Target, the polymerase beta nucleotidyltransferase domain-containing protein from Metabacillus indicus: MVEHFWITCLQKEIKKNNKLLFLIENEQMRIFLFGSAKNNKSPNDLDLLLTYNNEVISLEEISKIKKELKTYFYSLDLGITIDLLFLSYIEERQISFVRKECALKIY

Starting antibody Fv, with the heavy chain (HC) and light chain (LC) each numbered sequentially: VH: EVQLVESGGGLVQPGGSLRLSCVASGFTSSDNVDNWVRQAPGKGLEWLSYILSGSGVTYYADSVKGRFTISRDNAKNSMYLQMNSLRAEDTAVYYCVRNQELEKGYDPIFAMDSWGQGTLVTVSS VL: DIVMTQSPLSLPVTPGEPASISCRSSQSLLYDGKNYLDWYLQKPGQSPQLLIYLASNRASGVPDRFSGSGSGTDFTLKISRVEAEDVGVYYCMQYSGSYTFGQGTRLEIK

All structures and binding changes here were computed, and none was measured in the lab.

## HC G54R, LC S96A

With HC G54R and LC S96A, the binder was predicted to hold the target more firmly, and this variant became the current lead. In CDR-H2, HC G54 had offered only a backbone hydrogen bond to target E91. Arginine lay against target L59 and E91 and hydrogen-bonded to target Y52. In CDR-L3, LC A96 gave up the serine's side-chain bond to target R99 but kept the backbone one. The added surface at HC 54 may have helped, though neither mutation was tested alone.

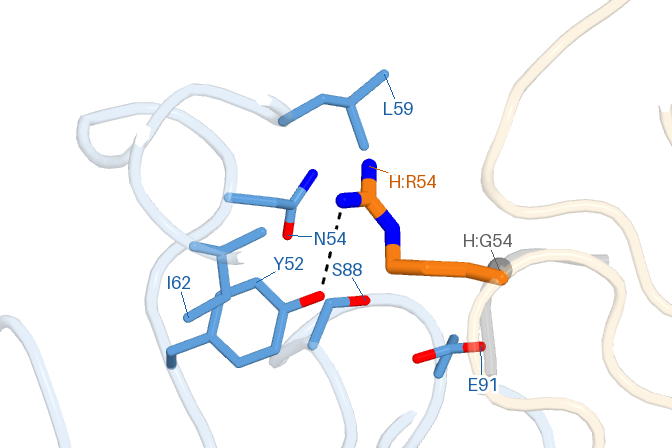
HC G54R near target Y52, L59 and E91, with the old side chain gray, the new one orange and target residues blue. Dashes in these pictures mark polar contacts in a single prediction; the text counts only contacts that most of the models share.

## HC Y50V, HC Y106F, LC Y36R

Predicted affinity after HC Y50V, HC Y106F and LC Y36R stood far below that of the current lead. HC V50 still touched target I95, but HC F106 lost the tyrosine's backbone bond to target R93. LC 36, previously marginal, now hydrogen-bonded to target S96 and the R93 backbone, while HC D31 lost its bonds to target S88 and Q94. New polar contacts apparently could not offset the other changes.

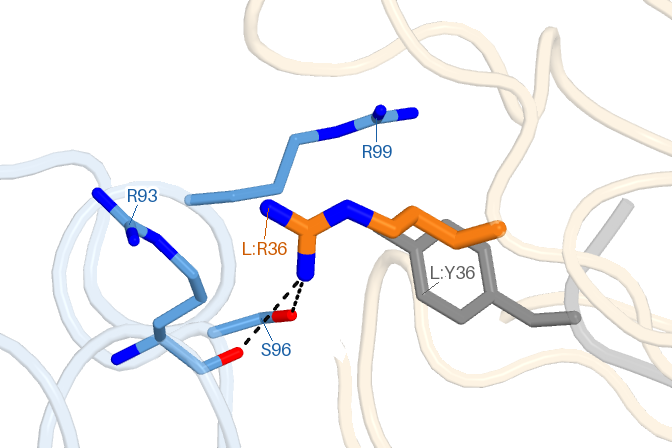
LC Y36R beside target R93, S96 and R99.

## HC S55G, HC F110Y, LC Y31M

With HC S55G, HC F110Y and LC Y31M in place, modelled engagement was far worse than for the current lead. The original residues had bonded to target E91, covered target I90 and Q94, and rested against target R99, respectively. The variant could not be placed reliably, so its new contacts were unknown.

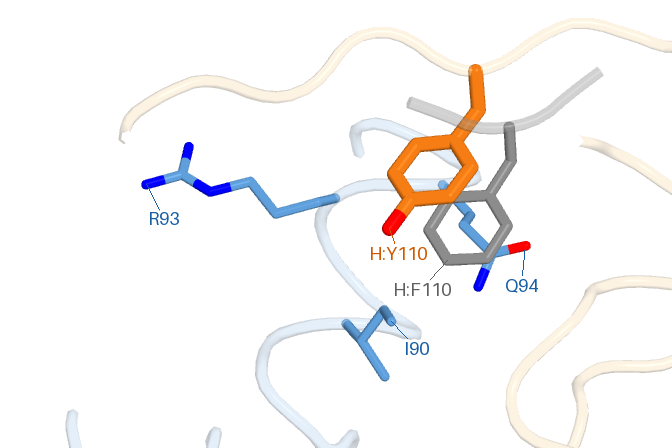
HC F110Y with target I90, R93 and Q94.

## HC Y50N, HC L52Y, HC V57W

The HC Y50N, L52Y and V57W variant was predicted to bind far worse and was dropped. No dependable complex emerged. HC Y50 and L52 had both contacted target I95, while HC V57 only grazed target L85 and L87. Shrinking one CDR-H2 side chain while enlarging two neighbours may have spoiled the fit to this hydrophobic patch.

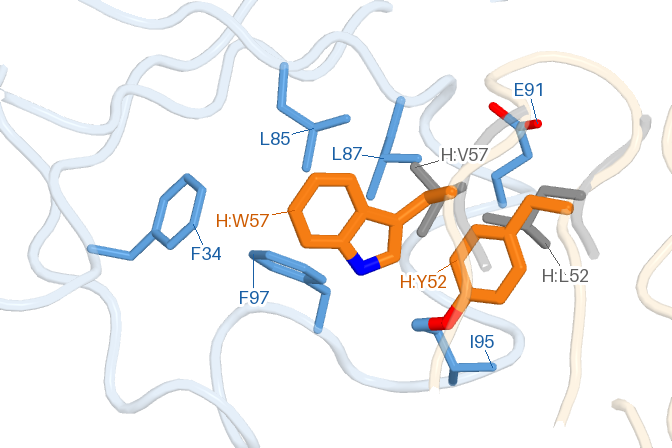
HC L52Y and V57W near target L85, L87, I95 and F97.

## HC R54Y, HC F110S

With HC R54Y and F110S, the binder's predicted hold was far weaker than the current lead's, and its position on the target was uncertain. Serine removed the CDR-H3 ring that had covered target I90 and Q94, a plausible cost. A rigid tyrosine might also have fitted poorly where arginine had reached target Y52 and L59.

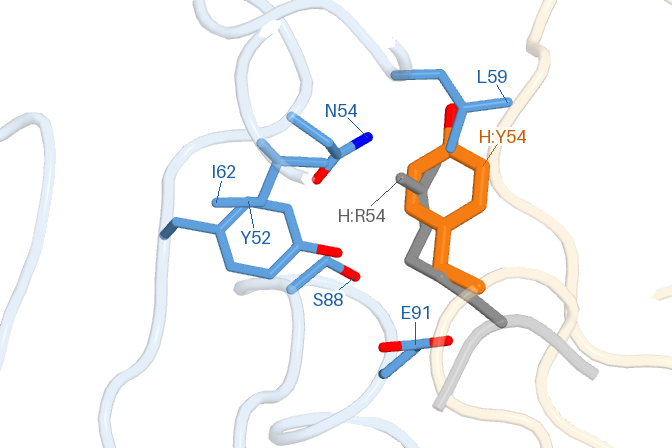
HC R54Y near target Y52, L59 and E91.

## HC D31Q, LC Y95D, LC A96E

Computed affinity after HC D31Q, LC Y95D and LC A96E fell far below that of the current lead. In CDR-H1, HC Q31 kept the bond to target S88 but lost target N54, I90 and Q94. LC E96 still touched target R99, but the backbone bonds from LC 95–97 to target R99 and K100 disappeared. Acids might seem suited to these basic residues, yet no salt bridge formed, suggesting that loop geometry mattered more than charge.

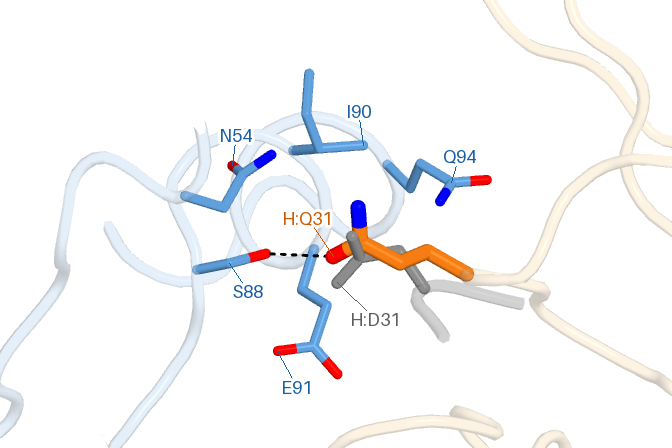
HC D31Q among target N54, S88, I90 and Q94.

## HC D31G

With HC D31G in place, the target was predicted to be engaged less well than by the current lead. Glycine kept the backbone bond to target Q94 but lost the bonds to target N54 and S88 and the contact with I90. In this background, those interactions seemed worth more than relief from the aspartate's like charge near target E91.

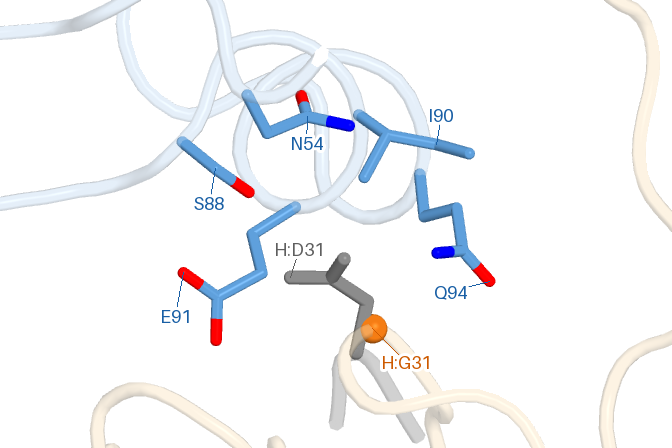
HC D31G with target N54, S88, E91 and Q94.

## HC Y50D

The HC Y50D variant was dropped, with far worse predicted binding. Tyrosine had rested against target I95, which the short aspartate hardly reached. Replacing a broad aromatic surface with a charge beside a hydrophobic residue was the likely cause.

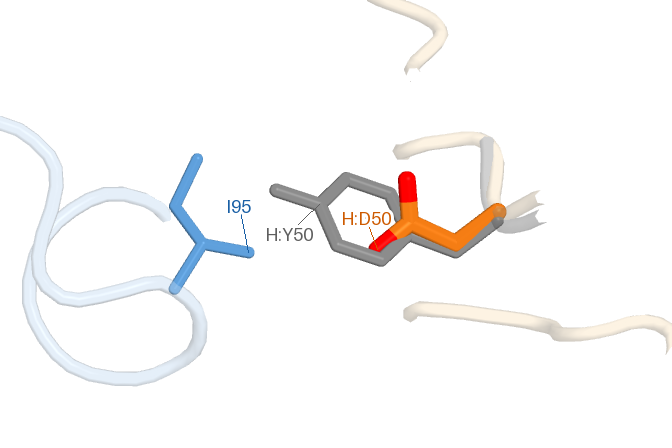
HC Y50D beside target I95.

## HC F110Y

With HC F110Y, the binder was predicted to hold the target about as firmly as the current lead, which stayed unchanged. The ring still covered target I90 and Q94, although HC Y106 lost its backbone bond to target R93. This tolerance suggested that the earlier loss with F110Y owed more to HC S55G, LC Y31M or the combination.

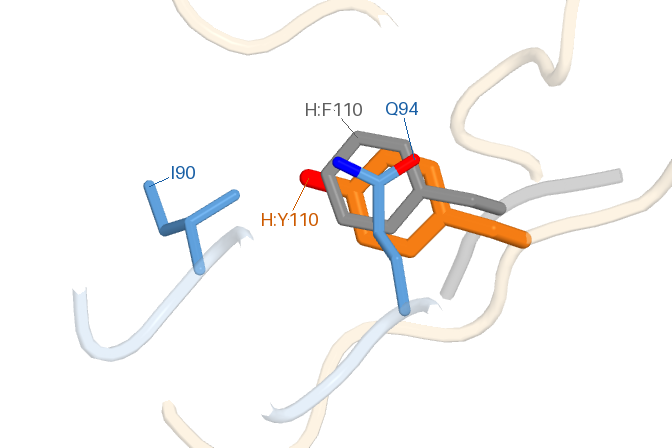
HC F110Y against target I90 and Q94.

## HC R54S, HC S55N

Predicted affinity after HC R54S and S55N stood far below that of the current lead. HC S54 hydrogen-bonded to target E91 but no longer reached target Y52 or L59. HC N55 traded the serine's bonds to target E91 for one to the target F86 backbone. Either the lost surface or the rearranged bonding could have been responsible.

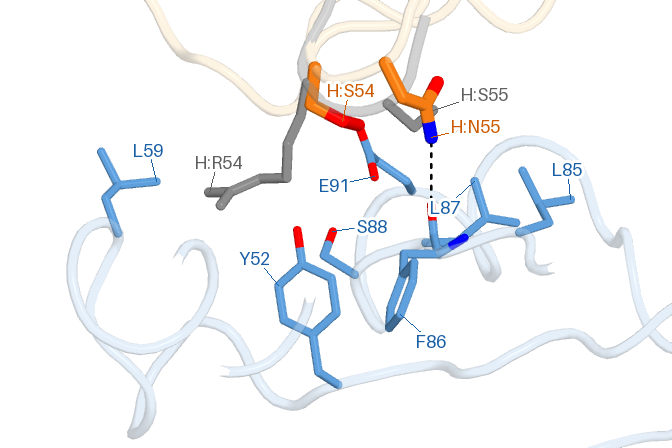
HC R54S and S55N near target Y52, L59, F86 and E91.

## HC S30L, HC R54M

With HC S30L and R54M in place, modelled engagement roughly matched the current lead, which was retained. HC 30 went from brushing target L59 to making no consistent contact. HC M54 lay against target Y52 and E91, with a backbone bond to the latter. A long, uncharged side chain apparently could stand in for arginine.

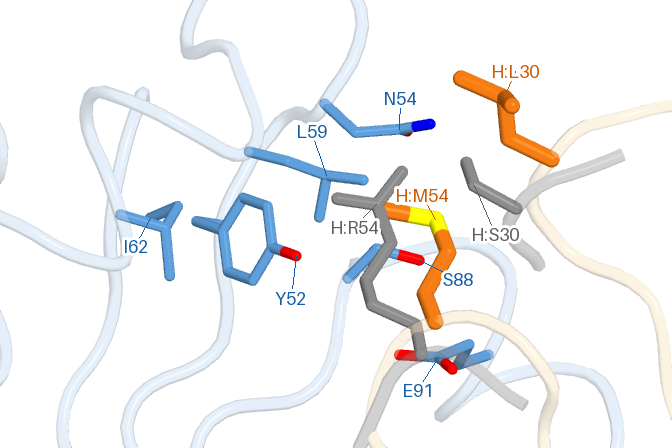
HC S30L and R54M near target Y52, L59 and E91.

## HC S55K, LC Y99A

The HC S55K and LC Y99A variant was predicted to bind far worse and was set aside without a reliable model of the complex. Lysine may have been too long for the serine's place beside target E91, despite its opposite charge. LC Y99 had only skimmed target Q94 and K100, but its ring could have supported nearby loops.

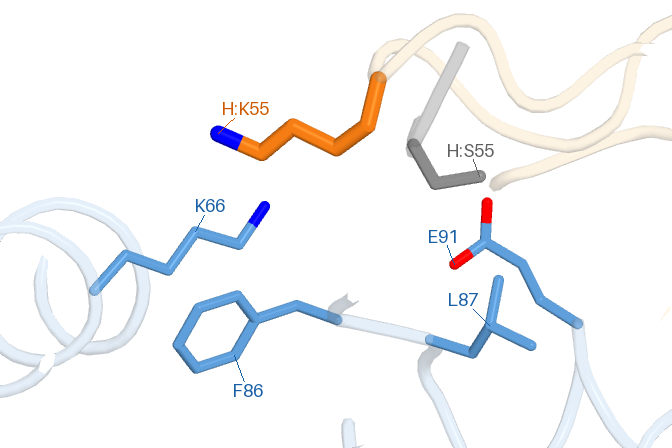
HC S55K laid onto the current lead's pose, near target K66, F86 and E91.

## HC S55N, LC Y31Q

With HC S55N and LC Y31Q, the binder was expected to hold the target far less firmly than the current lead. HC N55 bonded to target E91 and the F86 backbone, but lost its own backbone bond to E91. In CDR-L1, LC Q31 kept the tyrosine's contact with target R99 and added a hydrogen bond. These contacts did not readily explain so large a loss.

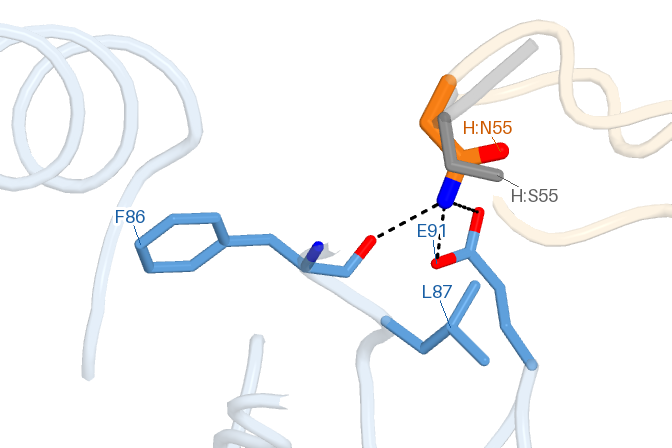
HC S55N with target F86, L87 and E91.

## HC L52N, HC S55N

Computed affinity after HC L52N and S55N was far below that of the current lead, and the binding mode was unresolved. HC L52 had lain against target E91 and I95, and a polar asparagine was probably a poor substitute beside the isoleucine. HC S55, a hydrogen-bond partner of target E91, was again replaced, so the cause could not be separated.

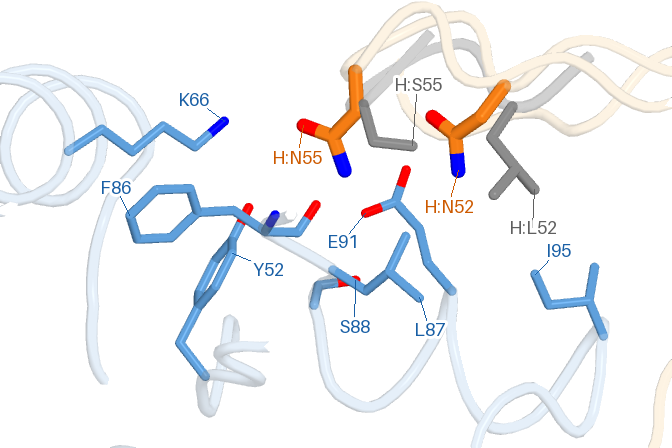
HC L52N and S55N laid onto the current lead's pose, near target F86, E91 and I95.

## HC V57L

With HC V57L in place, the target was predicted to be engaged better, and this variant became the current lead. Valine had only grazed target L85 and L87, whereas the longer leucine reached target F97, a hydrophobic contact that probably explained the gain. HC R54 also exchanged its bond to target Y52 for a backbone bond to E91.

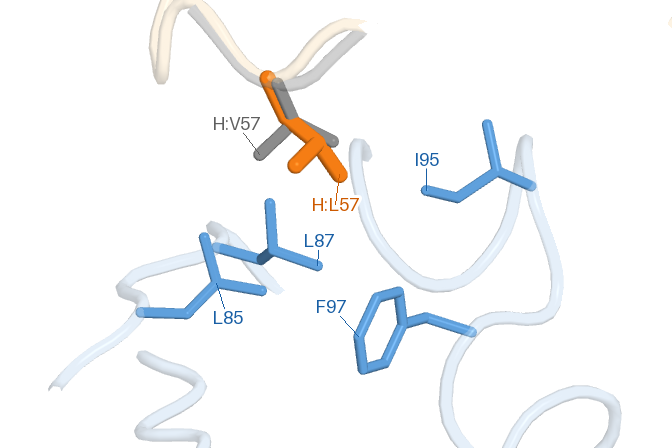
HC V57L among target L85, L87, I95 and F97.

## HC S29L, HC D31G, HC R54L

The HC S29L, D31G and R54L variant was predicted to bind better than the current lead and was kept. HC 29 gained only a faint contact with target I90. HC L54 retained the arginine's contacts with target E91 and also nestled against target N54 and L59. HC G31 again kept only its backbone bond to target Q94, but now HC S30 bonded to target N54 and HC N99 to target Q94. HC S55 lost its side-chain bond to target E91. The new contacts may have compensated for D31G, which had been unfavorable alone, though no single mutation could be credited.

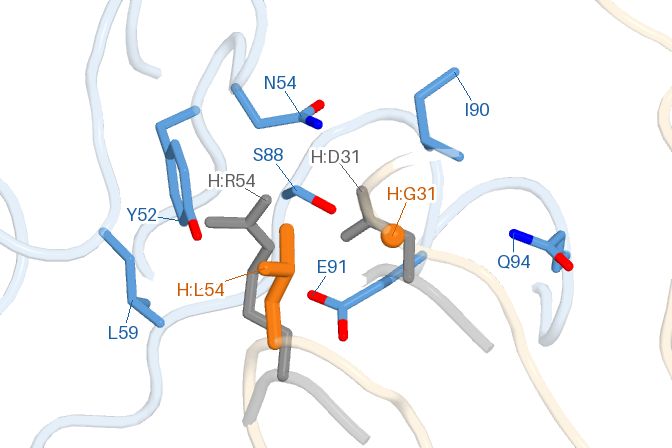
HC D31G and R54L near target N54, L59, E91 and Q94.

## What the predictions favored

The best design carried HC S29L, D31G, G54L and V57L with LC S96A. It had a confidently modelled interface and far better predicted binding than the start.

Final sequence: VH: EVQLVESGGGLVQPGGSLRLSCVASGFTLSGNVDNWVRQAPGKGLEWLSYILSLSGLTYYADSVKGRFTISRDNAKNSMYLQMNSLRAEDTAVYYCVRNQELEKGYDPIFAMDSWGQGTLVTVSS VL: DIVMTQSPLSLPVTPGEPASISCRSSQSLLYDGKNYLDWYLQKPGQSPQLLIYLASNRASGVPDRFSGSGSGTDFTLKISRVEAEDVGVYYCMQYAGSYTFGQGTRLEIK

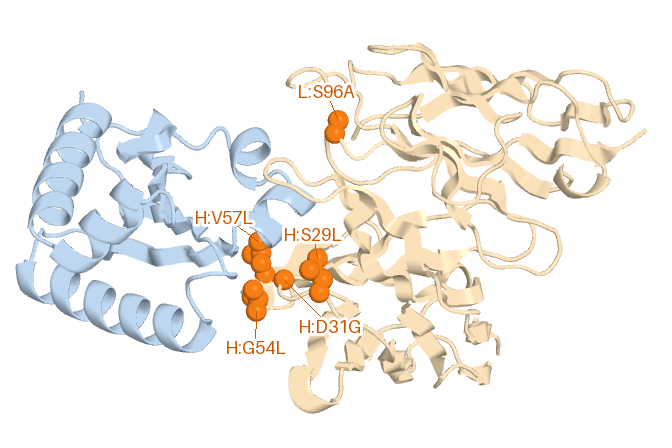
The final complex, with the target pale blue, the binder pale orange and side chains that differ from the start as orange spheres.

The interface centred on the target's helical residues from I90 to K100. The predictions favored hydrophobic cover here: HC Y50 and L52 against target I95, leucine at HC 57 reaching target F97, and phenylalanine or tyrosine at HC 110 over target I90 and Q94. At HC 54, near target L59 and E91, arginine, methionine and leucine all appeared in well-performing variants, suggesting that nonpolar reach mattered more than charge.

The best design also kept backbone bonds from HC 53–55 to target E91 and from LC 95–97 to target R99 and K100. HC D107 formed a salt bridge with target R93, and LC Y31 rested against target R99. Target N54 seemed to benefit from a polar partner, either HC D31 or S30.

The clearest change to avoid was aspartate at HC 50. Every variant replacing HC S55, HC L52 or LC Y31 also fared far worse, as did the one adding acids to CDR-L3, although these changes were only tested in combinations. Overall, the predictions favored extending hydrophobic contact while preserving the loops' backbone bonds.